Biochemist: The target is the bacterial tRNA threonylcarbamoyladenosine biosynthesis protein TsaE.

Target sequence: MRKTTSTEATKKLGQTLAPYLHEGDVVVLSGDLGAGKTQFVQGVAAGLGITDDVVSPTFNIVIEYSSGSVPLYHFDLYRLEDASELEDVGYYDLVEGDGVAFLEWGEKFPEELPYGYLDVSITVSDDGSRVVRVHSVGDRARQLLCVWSNDSRSHLVKTSSKLN

Starting binder: SAEIRARFKENMREVMEKFLELGREYRAELEEAGEDDEERMEELMEEPDELTDEMIEELREVVQEYREELARAAQ

Modelled complex:
């Protein structure tokens, strides 16, 4: 768990994850509209050396960024109405492929999530700050969370129920 | 095969870039609306359904061709 008090802090948190990402990794991003999910991805992208402007994929469903050290697939599932549309947009072909996948609104289709992923939840506190909670599903994601949470630059603090 | 997947990725990229450009106007309006006008924000989230439907259709065609190429290569 970590609290962030600015857009830049949320971006920097994402940037600290980037060195540990490998092709095939999946990050599920949850939280309300405007909570900072896209800013987190912007930070990761910067840490991967991506030079493109990272924008919200809400209208585009999926955007690929290939200018960095590993391809980044940025999905936003908000506008999909049916899990069958995941196949139509290449979800199963790209999420399990040779890049890293970031799924905004991935919790919308929980039964369609891969066997392993990092779950990053961003909630807005009453004072306008954000609480970022992270947990892992699967062995690779557990290892990823372990090395990321041990990076002092992440400022992630272990909690009894959320940080695996 | 590597060639089939490389073509798939190039074709997906072309569709993604096309619709990123076509959606530019709506993204600019979202930035202008921002946090100051939730009603306008909700309206903008509804307006581009036609573009989203068109993008899904074009992506579907790319995915279907990829799956057919994989099936032929497996024979």
């Amino acid at each position: 768990m970590r609290k962030t008090t600015s857009t830049e802090a949320t971006k920097k948190l994402g940037q600290t994850l980037a060195p540990y990402l490998h092709e095939g990794d999946v990050v599920v991003l949850s939280g309300d509209l405007g909570a900072g999910k896209t800013q987190f991805v912007q930070g990761v992208a910067a840490g991967l050396g991506i030079t493109d402007d990272v924008v919200s994929p809400t209208f585009n469903i999926v955007i690929e960024y290939s200018s960095g050290s590993v391809p980044l697939y940025h999905f936003d599932l908000y506008r999909l109405e049916d899990a069958s549309e995941l196949e139509d947009v290449g979800y199963y072909d790209l999420v399990e492929g040779d890049g890293v996948a970031f799924l905004e609104w991935g919790e919308k289709f929980p039964e369609e999530l891969p066997y392993g992923y990092l779950d990053v939840s961003i909630t807005v506190s009453d004072d306008g700050s954000r609480v970022v909670r992270v947990h892992s599903v699967g062995d690779r994601a557990r290892q990823l969370l372990c090395v990321w949470s041990n990076d002092s630059r992440s400022h992630l603090v272990k909690t009894s129920s959320k940080l695996n | 095969s590597a060639e089939i997947r490389a073509r798939f990725k190039e074709n997906m990229r072309e569709v993604m870039e096309k619709f990123l450009e076509l959606g530019r106007e709506y993204r600019a309006e979202l930035e202008e609306a921002g946090e100051d006008d939730e009603e306008r924000m909700e309206e903008l989230m509804e307006e581009p359904d036609e573009l989203t439907d068109e993008m899904i259709e074009e992506l579907r065609e790319v995915v279907q061709e990829y799956r057919e190429e994989l099936a032929r290569a497996a024979q």

Structural biologist: Every structure and outcome here comes from a computed assessment of a predicted interface, not from measurement.

Biochemist: What does the first trial, F8A/P48A/V63H/Y66Q, do to the binder?

Structural biologist: Predicted affinity falls sharply. Binder Phe8 rests against target Asp93 and Leu94, and binder Tyr66 against Asp93; their replacements give up most of that contact. The new His63 hydrogen-bonds to target Glu87, but binder Arg5 loses its links to target Asp93 and Asp98. Removing both rings may loosen this end of the interface.

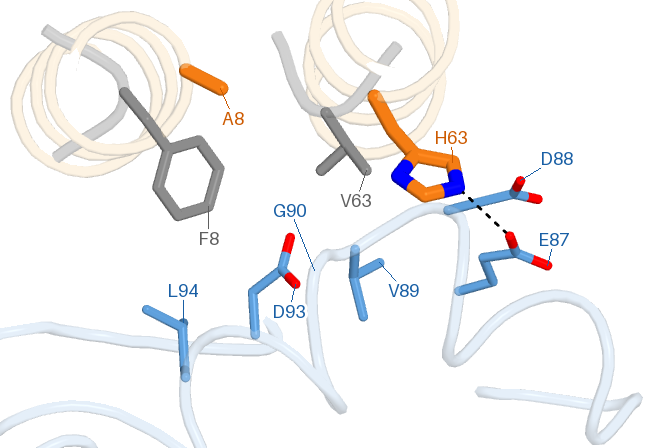
V63H and F8A near target Glu87, Asp93 and Leu94, with old side chains gray, new ones orange and target residues blue. Throughout, dashed lines are the polar contacts of just the one model drawn; a bond that most other predictions lack is treated as absent in the text.

Biochemist: Back on the starting design, what about M16F/P48V/L59Y/R60N?

Structural biologist: It is expected to be a much weaker binder. Originally, binder Met16 lies along target strand residues Val62 to Glu64, while binder Leu59 and Arg60 meet target Val89 and Asp88. Rigid rings may fit poorly there, but the variant's placement is too uncertain to tell.

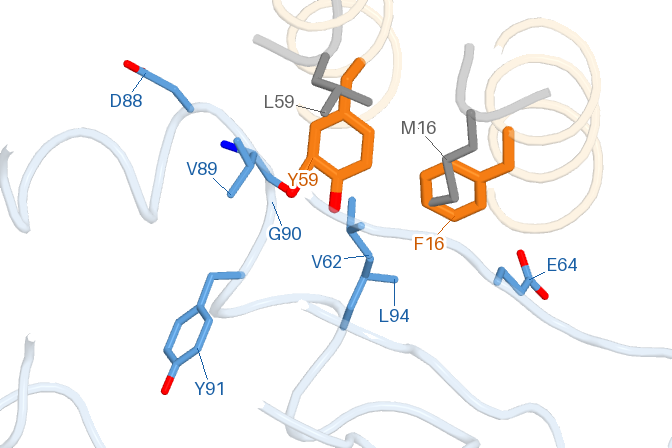
M16F and L59Y with target Val62, Glu64 and Val89.

Biochemist: And K9E/L44E/D49I?

Structural biologist: This is predicted to be severely damaging. No reliable complex emerges, but the mutations remove the charges behind two salt bridges: binder Lys9 to target Asp98, and binder Asp49 to target Arg79. The new Glu9 might also repel Asp98.

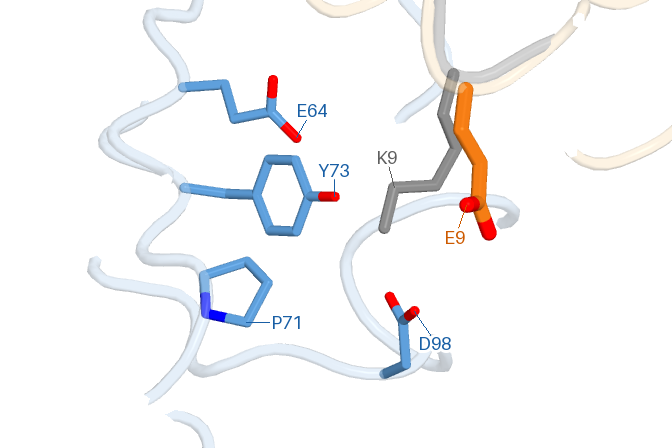
K9E, overlaid on the earlier design's pose, with target Tyr73 and Asp98.

Biochemist: How does F8L/M12N/V63M fare?

Structural biologist: Predicted affinity falls steeply. Binder Phe8, Met12 and Val63 sit around the target stretch from Glu87 to Leu94, the latter two only grazing it. Polar asparagine could disturb this nonpolar cluster, though the new contacts cannot be read with confidence.

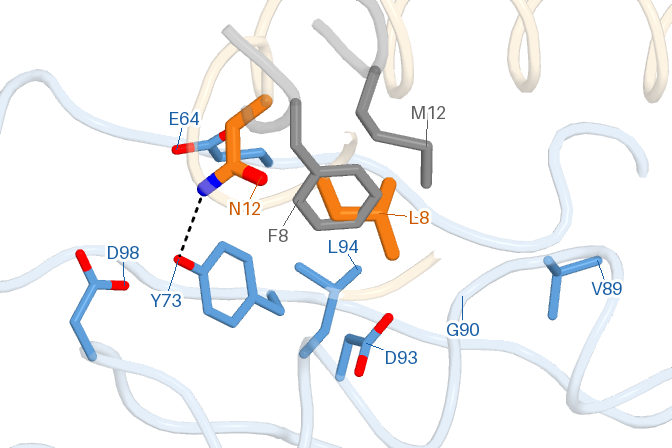
F8L and M12N with target Val89, Asp93 and Leu94.

Biochemist: What does M55Q do alone?

Structural biologist: It is predicted to be advantageous and becomes the incumbent. Binder Met55, on the second helix, leans on target Asn60. Glutamine keeps that contact, reaches target Ile61 and hydrogen-bonds to the backbone of target Phe59, taking over both roles from binder Thr52. An amide seems well suited to this loop's available backbone groups.

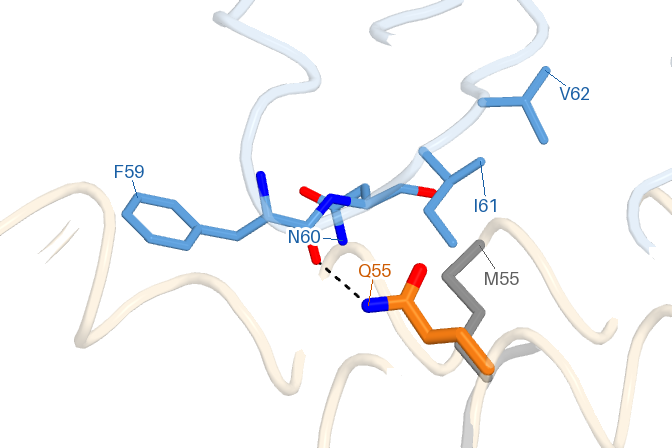
M55Q with target Phe59, Asn60 and Ile61.

Biochemist: Suppose G23S/P48G/R60K is added to that.

Structural biologist: Predicted affinity rises, so all three carry forward. Binder Ser23 offers a hydrogen bond to target Asn60 where glycine had no stable contact, a plausible source of the gain. Binder Gly48 only brushes target Phe59. Binder Lys60 retains arginine's packing and backbone hydrogen bond with target Asp88 but lacks its salt bridge, which therefore looks dispensable.

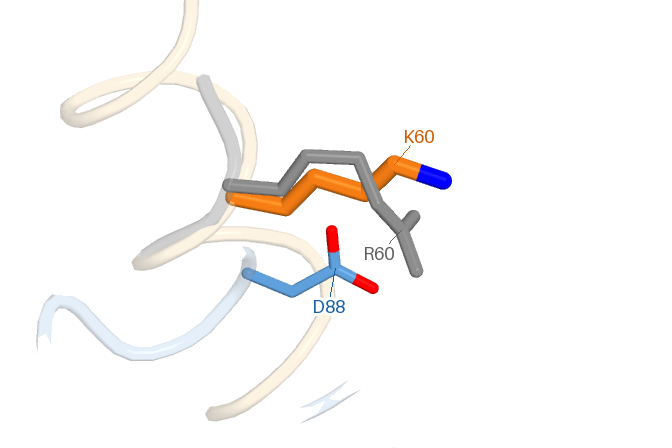
R60K beside target Asp88.

Biochemist: What comes of L44I/Q55L/I56L/Y66H?

Structural biologist: A far weaker binder is expected. Binder Leu55 touches target Asn60 instead of Ile61 and has no side-chain hydrogen-bonding ability. Binder Leu56 keeps target Ile61 but loses Val89, and binder His66 scarcely reaches target Asp93. These small losses may add up.

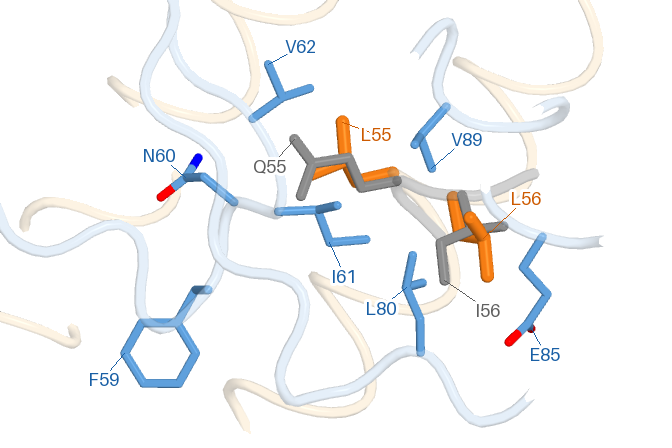
I56L and Q55L with target Asn60, Ile61 and Val89.

Biochemist: And R13Q/M45L/L59R?

Structural biologist: The combination is predicted to be damaging. Binder Leu45 spreads beyond target Phe59 to Thr58, Tyr78 and Arg79, and binder Arg59 bonds to the target backbone at Asn60 and Val62. However, binder Arg13's salt bridge to target Glu64 disappears, which may outweigh those additions.

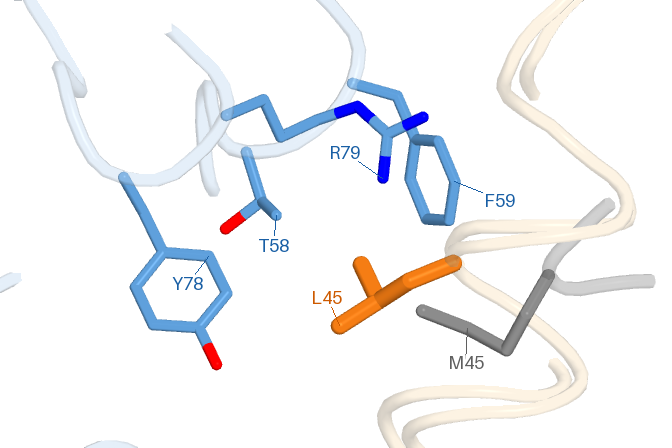
M45L with target Thr58, Phe59, Tyr78 and Arg79.

Biochemist: Where does L20A/R27K/L59M land?

Structural biologist: Predicted affinity falls. Shrinking binder Leu20 removes its nonpolar contact with target Ile63, a likely cost. Binder Lys27 trades arginine's contacts with target Val55 and Phe59 for a hydrogen bond to the backbone of target Ser56, while binder Met59 adds target Val62.

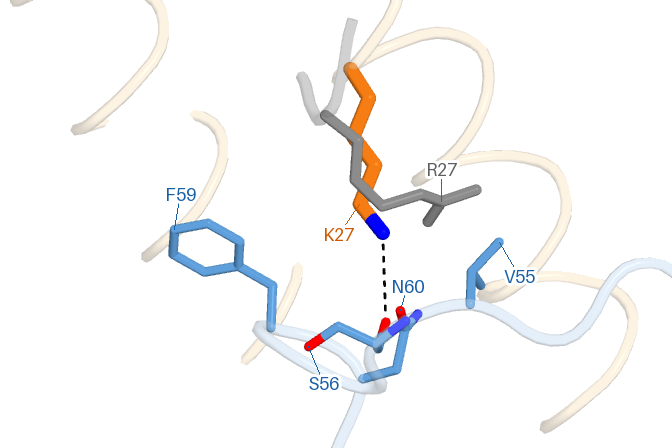
R27K with target Val55, Ser56 and Phe59.

Biochemist: What about L20F/Y26W/V63N?

Structural biologist: It is expected to be a weaker binder. Binder Phe20 extends from target Ile63 to Val55 and Tyr65, and binder Asn63 bonds to the backbone of target Glu87. Binder Trp26 stays on target Phe59, but its neighbors Arg27 and Leu30 lose that ring, perhaps crowded out by the larger indole.

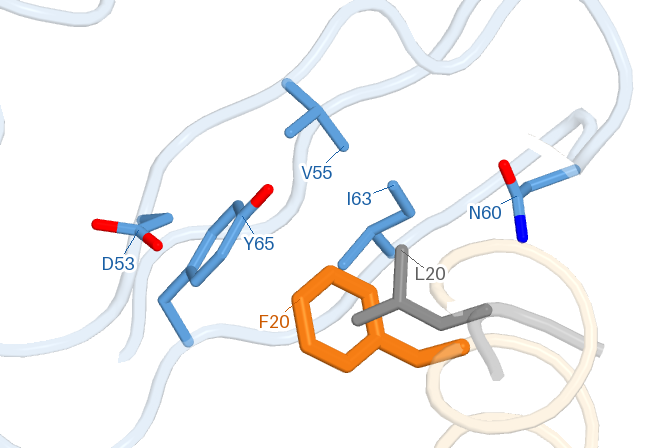
L20F with target Val55, Ile63 and Tyr65.

Biochemist: How about F8M/K60R/Y66F?

Structural biologist: That is predicted to be highly damaging, and leaves no trustworthy arrangement to inspect. The starting binder already accommodates Arg60, so suspicion falls on replacing binder Phe8 and Tyr66, both lying against target Asp93. Neither mutation is isolated, though.

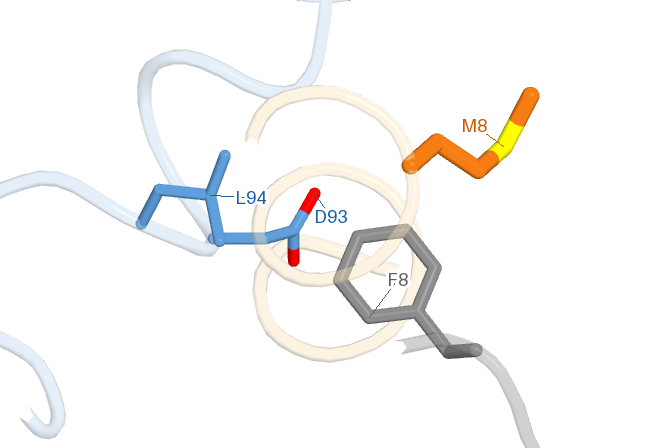
F8M, overlaid on the earlier design's pose, with target Asp93 and Leu94.

Biochemist: And Y26V/R27K/D49E?

Structural biologist: This is expected to be a stronger binder, and it is the new incumbent. Binder Val26 still touches target Phe59, while binder Lys27 lies against target Thr58 and Phe59 and bonds to the backbones of Ser56 and Thr58. Binder Glu49 keeps the salt bridge to target Arg79 and adds packing with its longer side chain. R27K also appears in an earlier losing trial, so its value may depend on context, such as room left by valine.

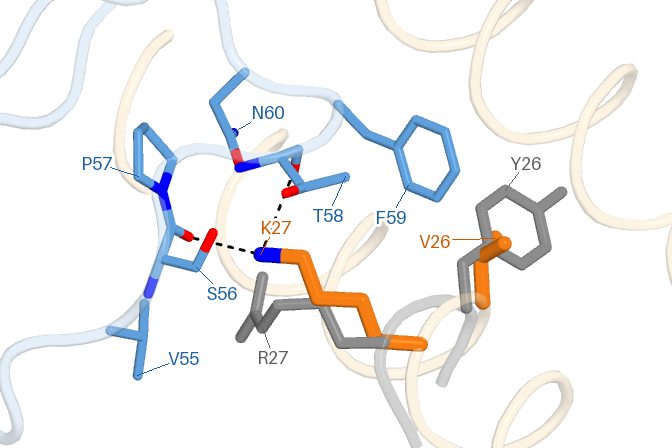
R27K and Y26V with target Ser56, Thr58 and Phe59.

Biochemist: From there, what does K9Q/L20R/D53E/Y66I do?

Structural biologist: Predicted affinity falls a long way. In the incumbent, binder Lys9 and Asp53 pair with target Asp98 and Arg79, while binder Leu20 and Tyr66 cover target Ile63 and Asp93. The variant has no dependable placement, so the cause stays open.

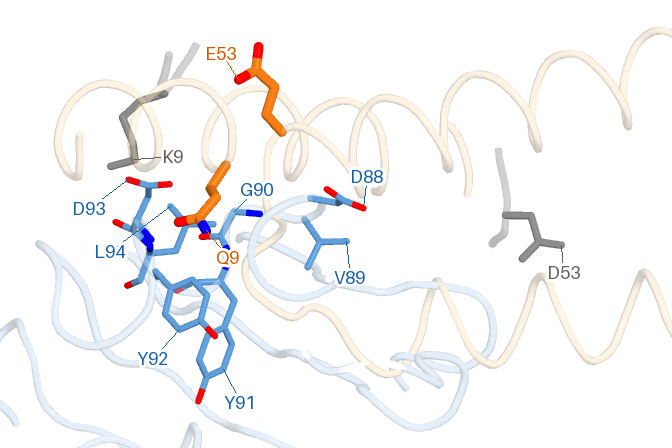
K9Q and D53E, overlaid on the earlier design's pose, with target Asp88 through Leu94.

Biochemist: What happens with R5L/D53G/K60V?

Structural biologist: It is predicted to be tolerated, with little change, and the incumbent stays. The binder loses Asp53's salt bridge to target Arg79, plus the hydrogen bonds from Arg5 and Lys60 to the target backbone at Asp93 and Asp88. Binder Val60 still touches Asp88, and new packing by binder Met12 and Val63 may compensate.

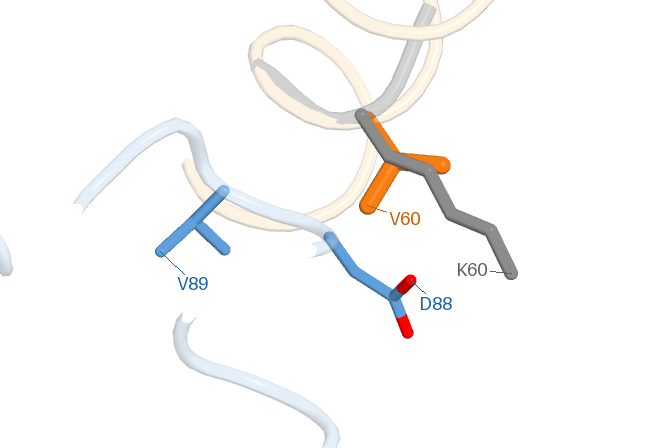
K60V with target Asp88 and Val89.

Biochemist: And S1M/L20E/G48L?

Structural biologist: A weaker binder is expected. Binder Glu20 puts a charge beside nonpolar target Ile63 and hardly engages it. Binder Leu48 reaches target Phe59, but binder Val26 loses that ring and binder Lys27 loses target Thr58. The binder's first residue makes no lasting contact either way.

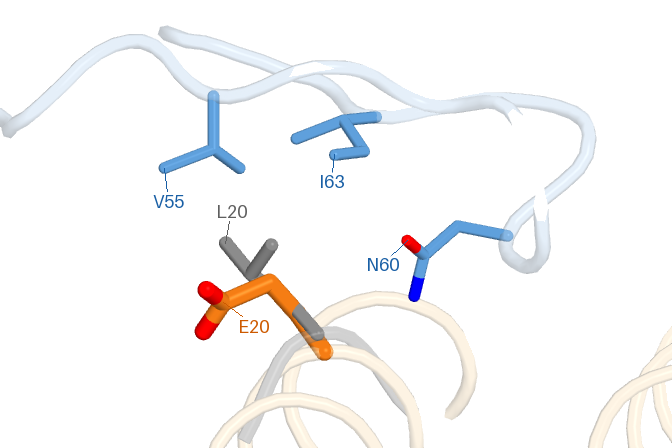
L20E with target Val55, Asn60 and Ile63.

Biochemist: How does L20R/K27V/T52R/Q55E compare?

Structural biologist: It is predicted to be damaging. Binder Arg52 gives up threonine's bond to the backbone of target Phe59 and brings positive charge close to target Arg79. Binder Val27 cannot make lysine's hydrogen bonds. Either could contribute, even though binder Arg20 and Glu55 both find hydrogen-bond partners.

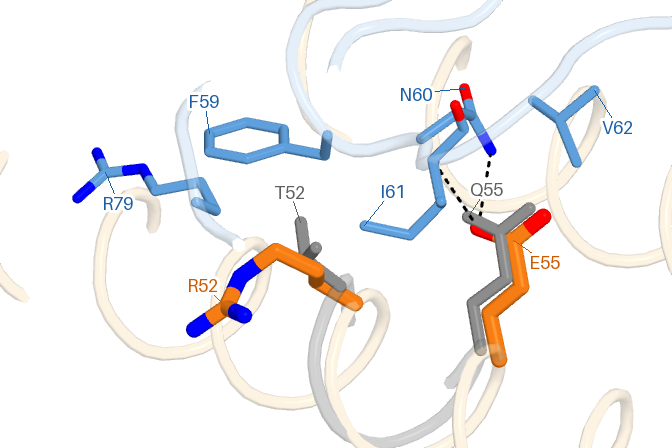
T52R and Q55E with target Asn60, Ile61 and Arg79.

Biochemist: What about S23G/K27R/G48A/E49D?

Structural biologist: Predicted affinity falls. Three mutations restore starting residues: binder Gly23 loses the bond to target Asn60, binder Arg27 leaves target Ser56, Thr58 and Phe59 for Val55 and Asn60, and binder Asp49 keeps only the salt bridge with target Arg79. Binder Ala48 gains contact with Phe59. This supports the incumbent's residues as a group.

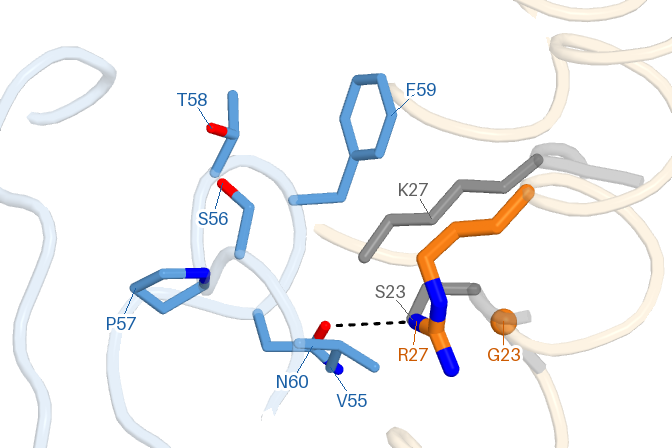
K27R and S23G with target Val55, Ser56, Thr58 and Asn60.

Biochemist: And K9L/R24L/T52V/L59Q?

Structural biologist: Predicted affinity rises, and all four are kept. Binder Leu24 finds nonpolar target Val55, where arginine had no persistent contact. Binder Val52 loses threonine's hydrogen bond but nestles against target Phe59, Asn60 and Arg79. Binder Gln59 stays on target Val89 and adds a bond to its backbone. Together these apparently outweigh losing binder Lys9's salt bridge to target Asp98.

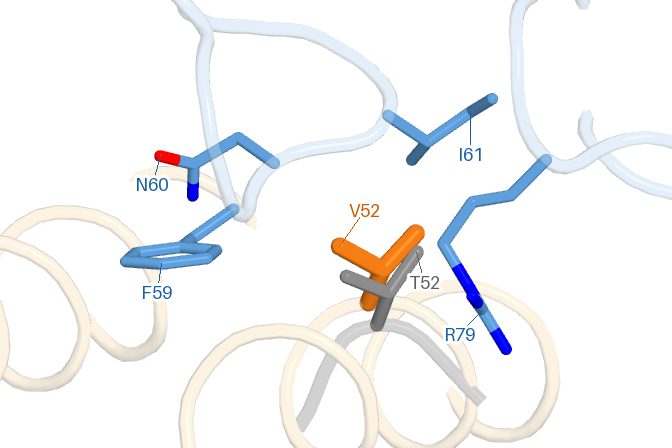
T52V with target Phe59, Asn60 and Arg79.

Biochemist: Which design is best overall?

Structural biologist: That incumbent, expected to be a much stronger binder than the start. It carries K9L/G23S/R24L/Y26V/R27K/P48G/D49E/T52V/M55Q/L59Q/R60K.

Final binder: SAEIRARFLENMREVMEKFLELSLEVKAELEEAGEDDEERMEELMEEGEELVDEQIEEQKEVVQEYREELARAAQ

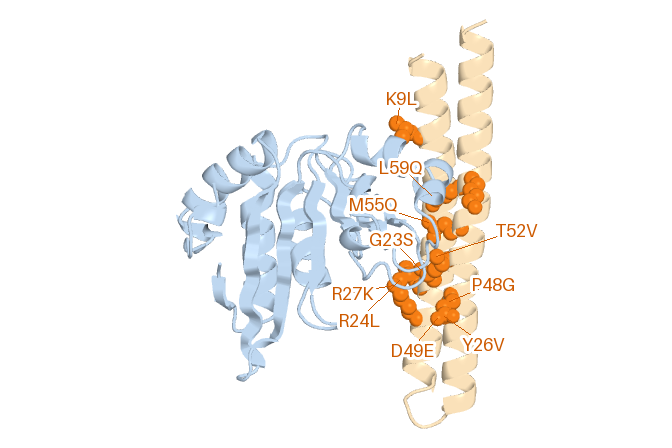
The whole final complex, with the target pale blue, the binder pale orange and side chains that differ from the start as orange spheres.

Biochemist: So what does TsaE want from a binder?

Structural biologist: The predictions favor surrounding target Phe59 with aliphatic side chains, here binder Val26, Leu30, Met45 and Val52. They also favor polar partners for that loop: binder Ser23 for target Asn60, and binder Lys27 and Gln55 for the nearby backbone. Only M55Q is tested alone, so other individual preferences are inferences.

Around that center, they favor nonpolar binder Met16, Leu20 and Leu24 over target Val62, Ile63 and Val55, with binder Ile56 and Gln59 against target Val89. Opposite charges complete the fit: binder Arg13 with target Glu64, and binder Glu49 with target Arg79.

They also favor keeping binder Phe8 and Tyr66. Every trial replacing either is predicted to be severely damaging, although always alongside other mutations, and Tyr66 no longer rests on target Asp93 in the final design. The choices to be wary of on the binder are positive charge at position 52, negative charge at 9, a bulkier ring at 26 and replacing Leu20. Extra contacts often fail to raise predicted affinity when established ones are lost.